The target was the bacterial protein uL23, a component of the large ribosomal subunit. Its binding site combined strand and helix residues with loops, including the C-terminal tail, and the binder was an antibody Fv.

Target sequence: MYYVIKRPLITEKNSILAEKGVYVFEVDKDASKDEIKKAVEKYFRVKVANVNTANCRGRSKRTRFGVSKPVAWKKALVRLNKGEKISLFEGA

Starting design: VH: QVQLVQSGAEVKKPGASVKVSCKASGYTFELYFINWVRQATGQGLEWMGWINIFKGQTGYAQKFQGRVTMTRNTSISTAYMELSSLRSEDTAVYYCARTVNPGDSKFADYWGQGTTVTVSS VL: QSVLTQPPSVSAAPGQKVTISCSGSSSLIGKYYVSWYQQLPGTAPKLLIYDDNKRASGIPDRFSGSKSGTSATLGITGLQTGDEADYYCGTLDKSPNNALVFGGGTKLTVL

Every structure here was predicted, and every verdict on binding was computed from those structures rather than measured. Binder residues carry H: or L: for the heavy or light chain, target residues have no prefix, and numbering is sequential along each chain.

At the start, H:L31 in CDR-H1 lay against a hydrophobic patch formed by I5, P8, F25, Y43 and F44. H:F33 and CDR-H2 met the tail, while CDR-H3 and L:Y50 gathered around R45.

## Candidate 1

H:E30F, H:V100D and H:P102I were together disfavored by the calculation. H:E30 had only grazed the target, whereas H:V100 and H:P102 in CDR-H3 had rested against R45. The variant could not be placed reliably, so its contacts offered no explanation, and the start remained the working design.

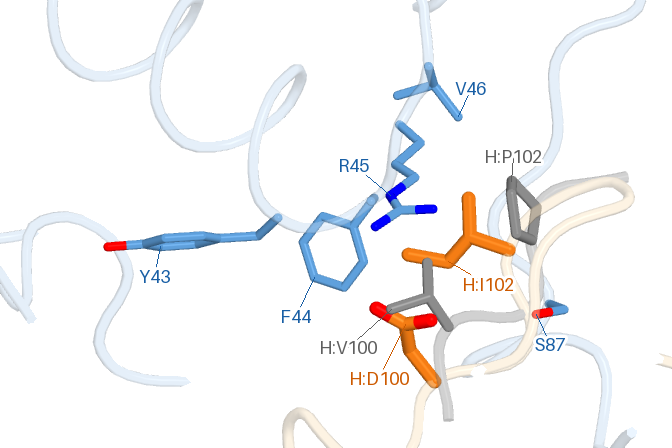
H:P102I and H:V100D are shown near F44, R45 and V46, with old side chains gray, new ones orange and target residues blue. Only one of the repeated predictions is pictured each time, with dashes for its possible hydrogen bonds; only those that persist from model to model count as bonds in the text.

## Candidate 2

In CDR-H1, H:L31V, H:Y32T and H:F33H made binding less likely, by the model. The original residues had covered the hydrophobic patch and the tail. Smaller or more polar side chains may have covered them poorly, but the new arrangement was uncertain.

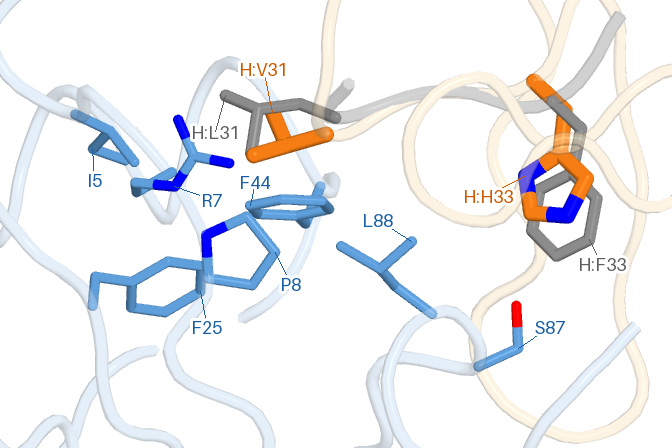
H:L31V and H:F33H appear with I5, P8, F25, F44 and L88.

## Candidate 3

With H:Y32F, H:F54A and H:P102T, the modelled interface improved greatly. H:F32 kept an aromatic ring against Y43, and the small H:A54 retained P8 while giving up I10 and L88. H:T102 met V46 and K85, where proline had met R45.

Nearby, H:K55 gained contact with I10 and H:T28 with K6, although H:R98 came close to the similarly charged R45. The loops may have settled more comfortably, but no single mutation could be credited. This became the working design.

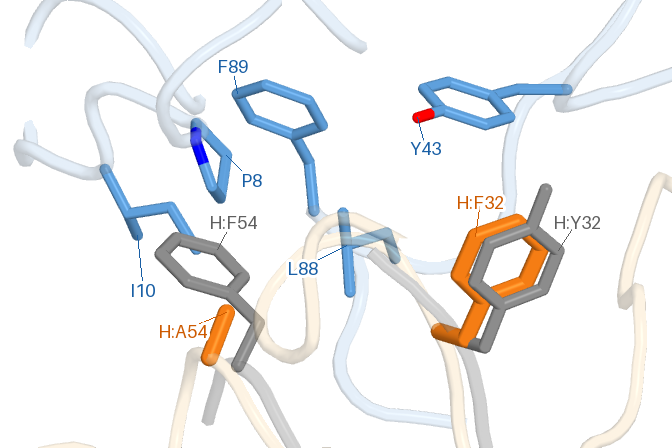
H:F54A and H:Y32F are drawn with P8, I10, Y43 and L88.

## Candidate 4

H:L31F, H:F32Y and H:K55Y were predicted to destabilize the complex severely. H:L31 had occupied the hydrophobic patch, H:F32 had touched Y43, and H:K55 had hydrogen-bonded to the F89 backbone. Crowding by bulkier residues was plausible, though no dependable structure emerged to show it.

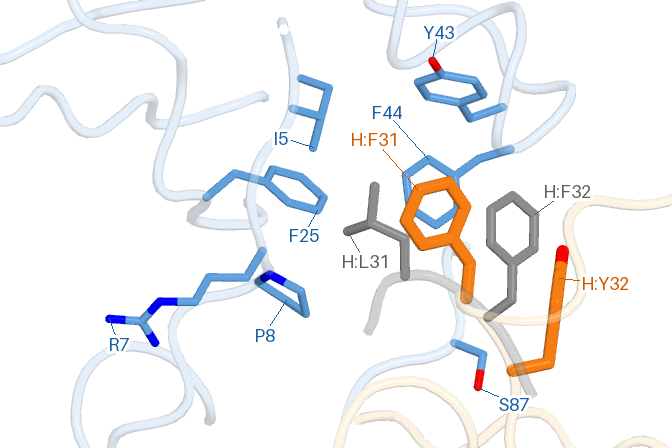
H:L31F and H:F32Y are shown beside I5, F25, Y43 and F44.

## Candidate 5

The single mutation H:D109F in CDR-H3 was strongly disfavored by the calculation. Aspartate had formed a salt bridge with R45; phenylalanine still lay against the arginine but could not balance its charge. The bond from H:K55 to F89 also disappeared. The result suggested that mere contact with R45 was a poor substitute for an opposite charge.

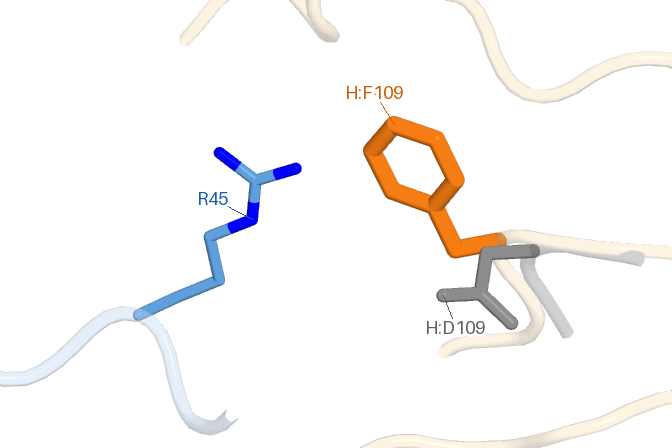
H:D109F is shown next to R45.

## Candidate 6

Carrying H:N52Y, H:K55I and H:T102D, this candidate was far less likely to bind, by the model. H:N52 had hydrogen-bonded to the backbone of L88 and G91, H:K55 to that of F89, and H:T102 had touched V46 and K85. An isoleucine side chain cannot make such a bond, but without a trustworthy placement the cause stayed open.

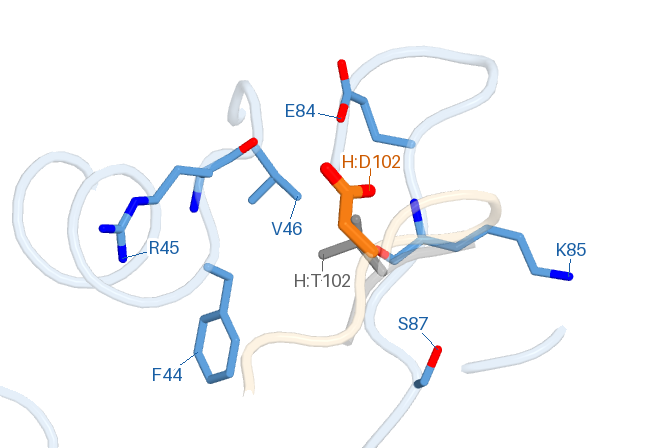
H:T102D, with the variant laid onto the earlier design's pose, appears near R45, V46, E84 and K85.

## Candidate 7

After H:G26S, H:F107I and H:D109Q, the modelled interface deteriorated sharply. H:S26 brushed Y3 as glycine had, and H:I107 kept contact with R45, but neutral H:Q109 lost the salt bridge. H:N52 also lost its bond to G91. As in candidate 5, the missing charge was a likely contributor.

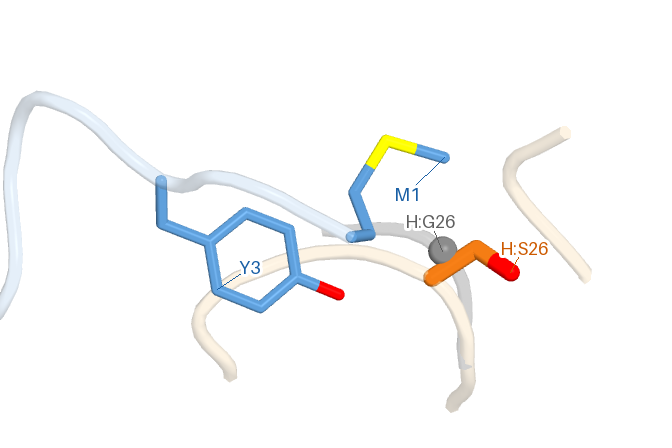
H:G26S is drawn with M1 and Y3.

## Candidate 8

The calculation heavily disfavored H:E30N, H:Q57R and H:N101V. The first two positions stayed at the fringe of the interface. H:V101 preserved the backbone pairing with S87 but lost asparagine's hydrogen bond to A92, while H:F33, H:W50 and H:N52 let go of G91. A disturbed hold on the tail may have contributed.

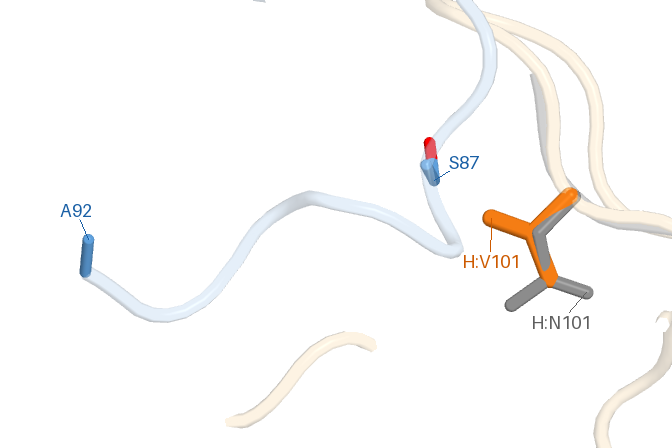
H:N101V appears beside S87 and A92.

## Candidate 9

H:F33Y, H:Q57K and H:G103I were predicted to destabilize the complex greatly. H:Y33 added hydrogen bonds to the backbone of S87 and A92 but lost phenylalanine's contact with G91, and the other mutated positions remained marginal. Elsewhere, H:N52 released G91 and H:V100 left F44. New hydrogen bonds thus did not guarantee a better prediction.

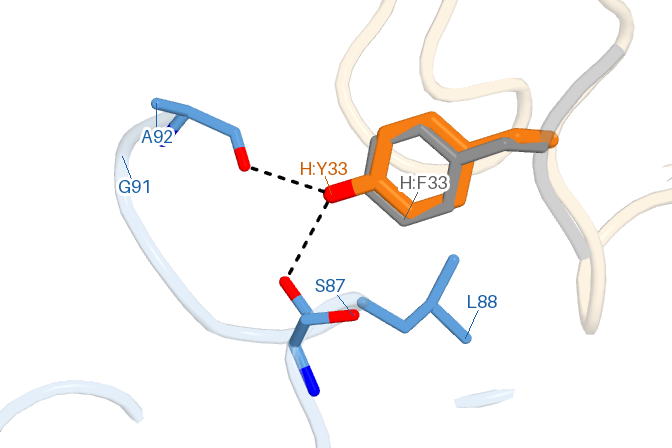
H:F33Y is shown with S87, L88, G91 and A92.

## Candidate 10

H:L31I, H:N52T and H:F107Q left predicted binding about the same. Isoleucine kept the hydrophobic patch apart from F25, threonine lost the bonds to L88 and G91, and glutamine only skimmed R45. H:E30 gained contact with R7, perhaps offsetting these losses. The mutations were not kept.

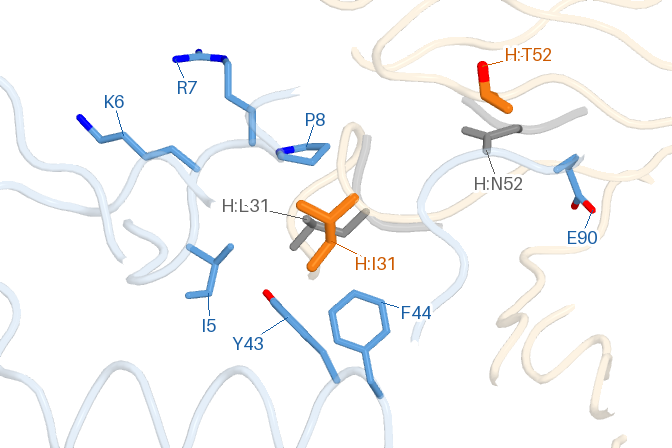
H:L31I and H:N52T are drawn with I5, R7, Y43, F44 and E90.

## Candidate 11

The calculation was essentially indifferent to H:Q57S in CDR-H2. Glutamine had scarcely reached E90 and G91, and serine just brushed G91, consistent with a peripheral role. Neighboring hydrogen bonds to F89, G91 and A92 were lost, while H:N101 gained one to S87. Candidate 3 remained the working design.

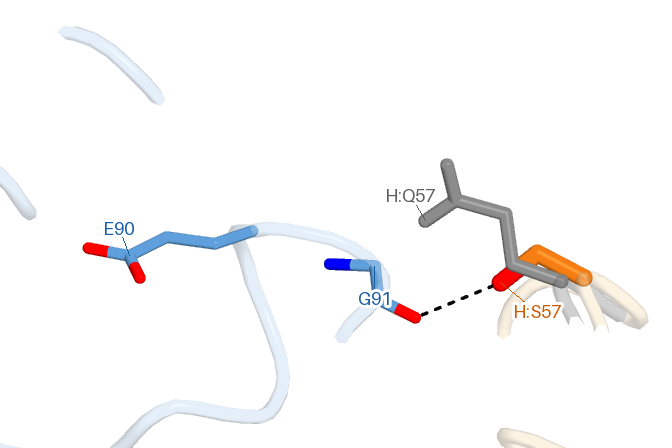
H:Q57S appears near E90 and G91.

## Candidate 12

With H:F32I, H:F33M and H:K55D, binding became much less likely, by the model. These mutations removed the rings that had met Y43 and the tail, and reversed the charge beside the F89 backbone. Any of them could have mattered, since the prediction settled on no clear binding geometry.

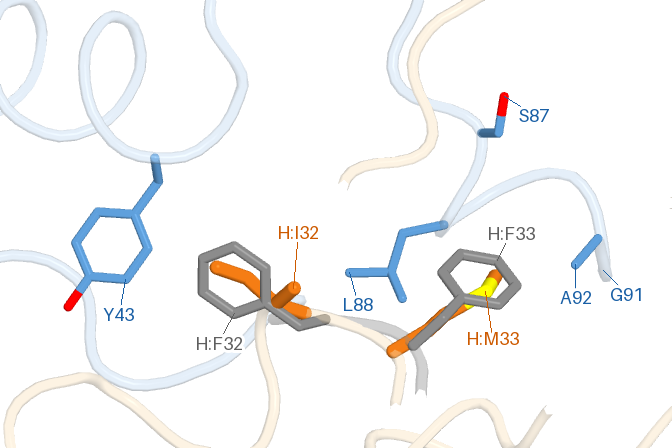
H:F33M and H:F32I are shown with Y43, S87, L88, G91 and A92.

## Candidate 13

H:T28S, H:W50Y and H:F107V were favored by the calculation. H:S28 kept threonine's contact with K6 and its bond to the I5 backbone, and also reached Y3. H:Y50 retained A92 but not G91, and H:V107 largely withdrew from R45.

Meanwhile, H:V100 met R45, H:E30 met R7, and H:R98 no longer sat close to R45. Reduced charge repulsion may have helped, although the mutations were not tested separately. All three entered the working design.

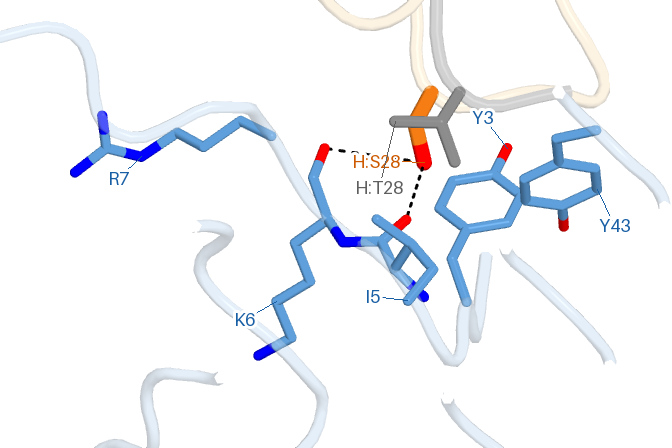
H:T28S is drawn among Y3, I5, K6, R7 and Y43.

## Candidate 14

When H:F32I was made alone, the modelled interface deteriorated. Phenylalanine had leaned on Y43, whereas isoleucine found no lasting contact. H:Y27 met Y43 instead, apparently without compensating. The shorter, branched side chain probably lacked the ring's reach and flat face, and H:F32 was retained.

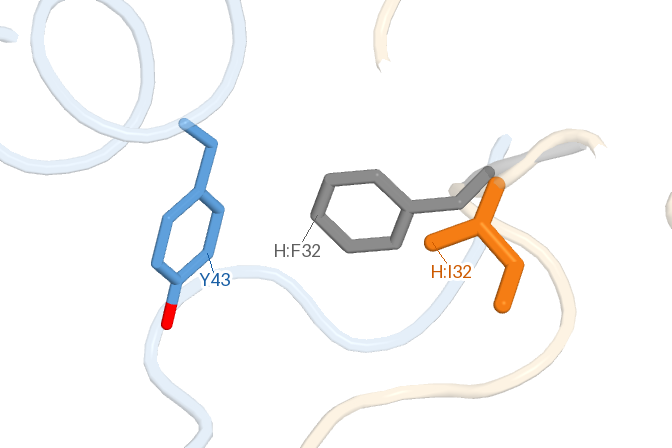
H:F32I is shown beside Y43.

## Candidate 15

H:S28P in CDR-H1 was predicted to stabilize the complex. Proline gave up K6 and the hydrogen bond to I5, and nestled against Y3 and Y43. Its nonpolar ring may have suited those tyrosines or stiffened the loop. Farther away, H:T102 reached F44 and H:K55 bonded to the E90 backbone, while contacts with G91 and A92 were lost. The mutation was kept.

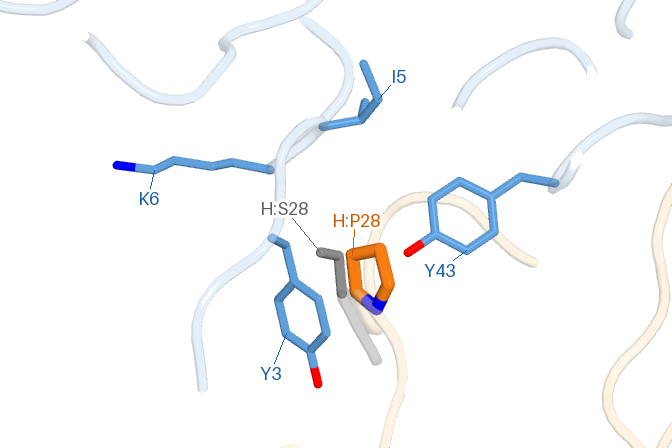
H:S28P appears with Y3, I5, K6 and Y43.

## What the predictions favored

Candidate 15 was the best of the series, far more likely to bind than the start, by the model, and its interface was predicted with confidence. It differed from the start by H:T28P, H:Y32F, H:W50Y, H:F54A, H:P102T and H:F107V.

Final design: VH: QVQLVQSGAEVKKPGASVKVSCKASGYPFELFFINWVRQATGQGLEWMGYINIAKGQTGYAQKFQGRVTMTRNTSISTAYMELSSLRSEDTAVYYCARTVNTGDSKVADYWGQGTTVTVSS VL: QSVLTQPPSVSAAPGQKVTISCSGSSSLIGKYYVSWYQQLPGTAPKLLIYDDNKRASGIPDRFSGSKSGTSATLGITGLQTGDEADYYCGTLDKSPNNALVFGGGTKLTVL

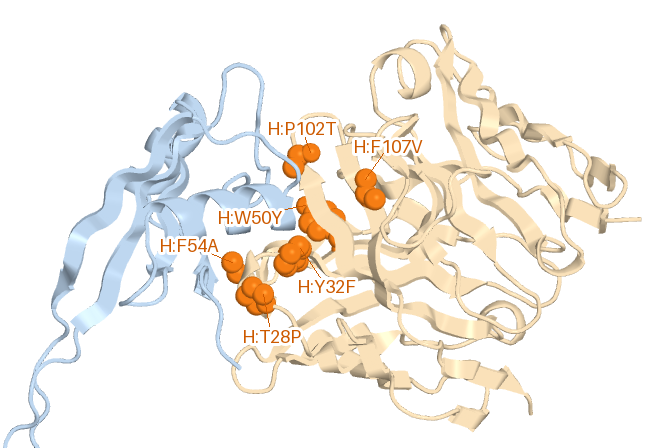
The whole final complex is shown with the target pale blue, the binder pale orange and side chains that differ from the start as orange spheres.

The predictions favored a nonpolar CDR-H1 face around Y43 and the hydrophobic patch: proline at H:28, a medium aliphatic residue such as leucine at H:31, and an aromatic ring at H:32. Acidic residues met the nearby arginines. The salt bridge from H:D109 to R45 had the stronger support, while that from H:E30 to R7 was never tested alone.

Along the tail, the preferred design set H:F33 against S87 and L88, paired the H:N101 backbone with S87, and offered the target backbone polar partners in H:N52 and H:K55. Smaller residues at H:50, H:54 and H:107, and threonine at H:102, were favored only as parts of combinations. H:57 tolerated serine, and contacts with the tail's very tip appeared dispensable.

The calculations argued most clearly against removing the negative charge at H:109 or the ring at H:32. Every combination that replaced H:F33 or H:K55 was also disfavored, although neither position was isolated.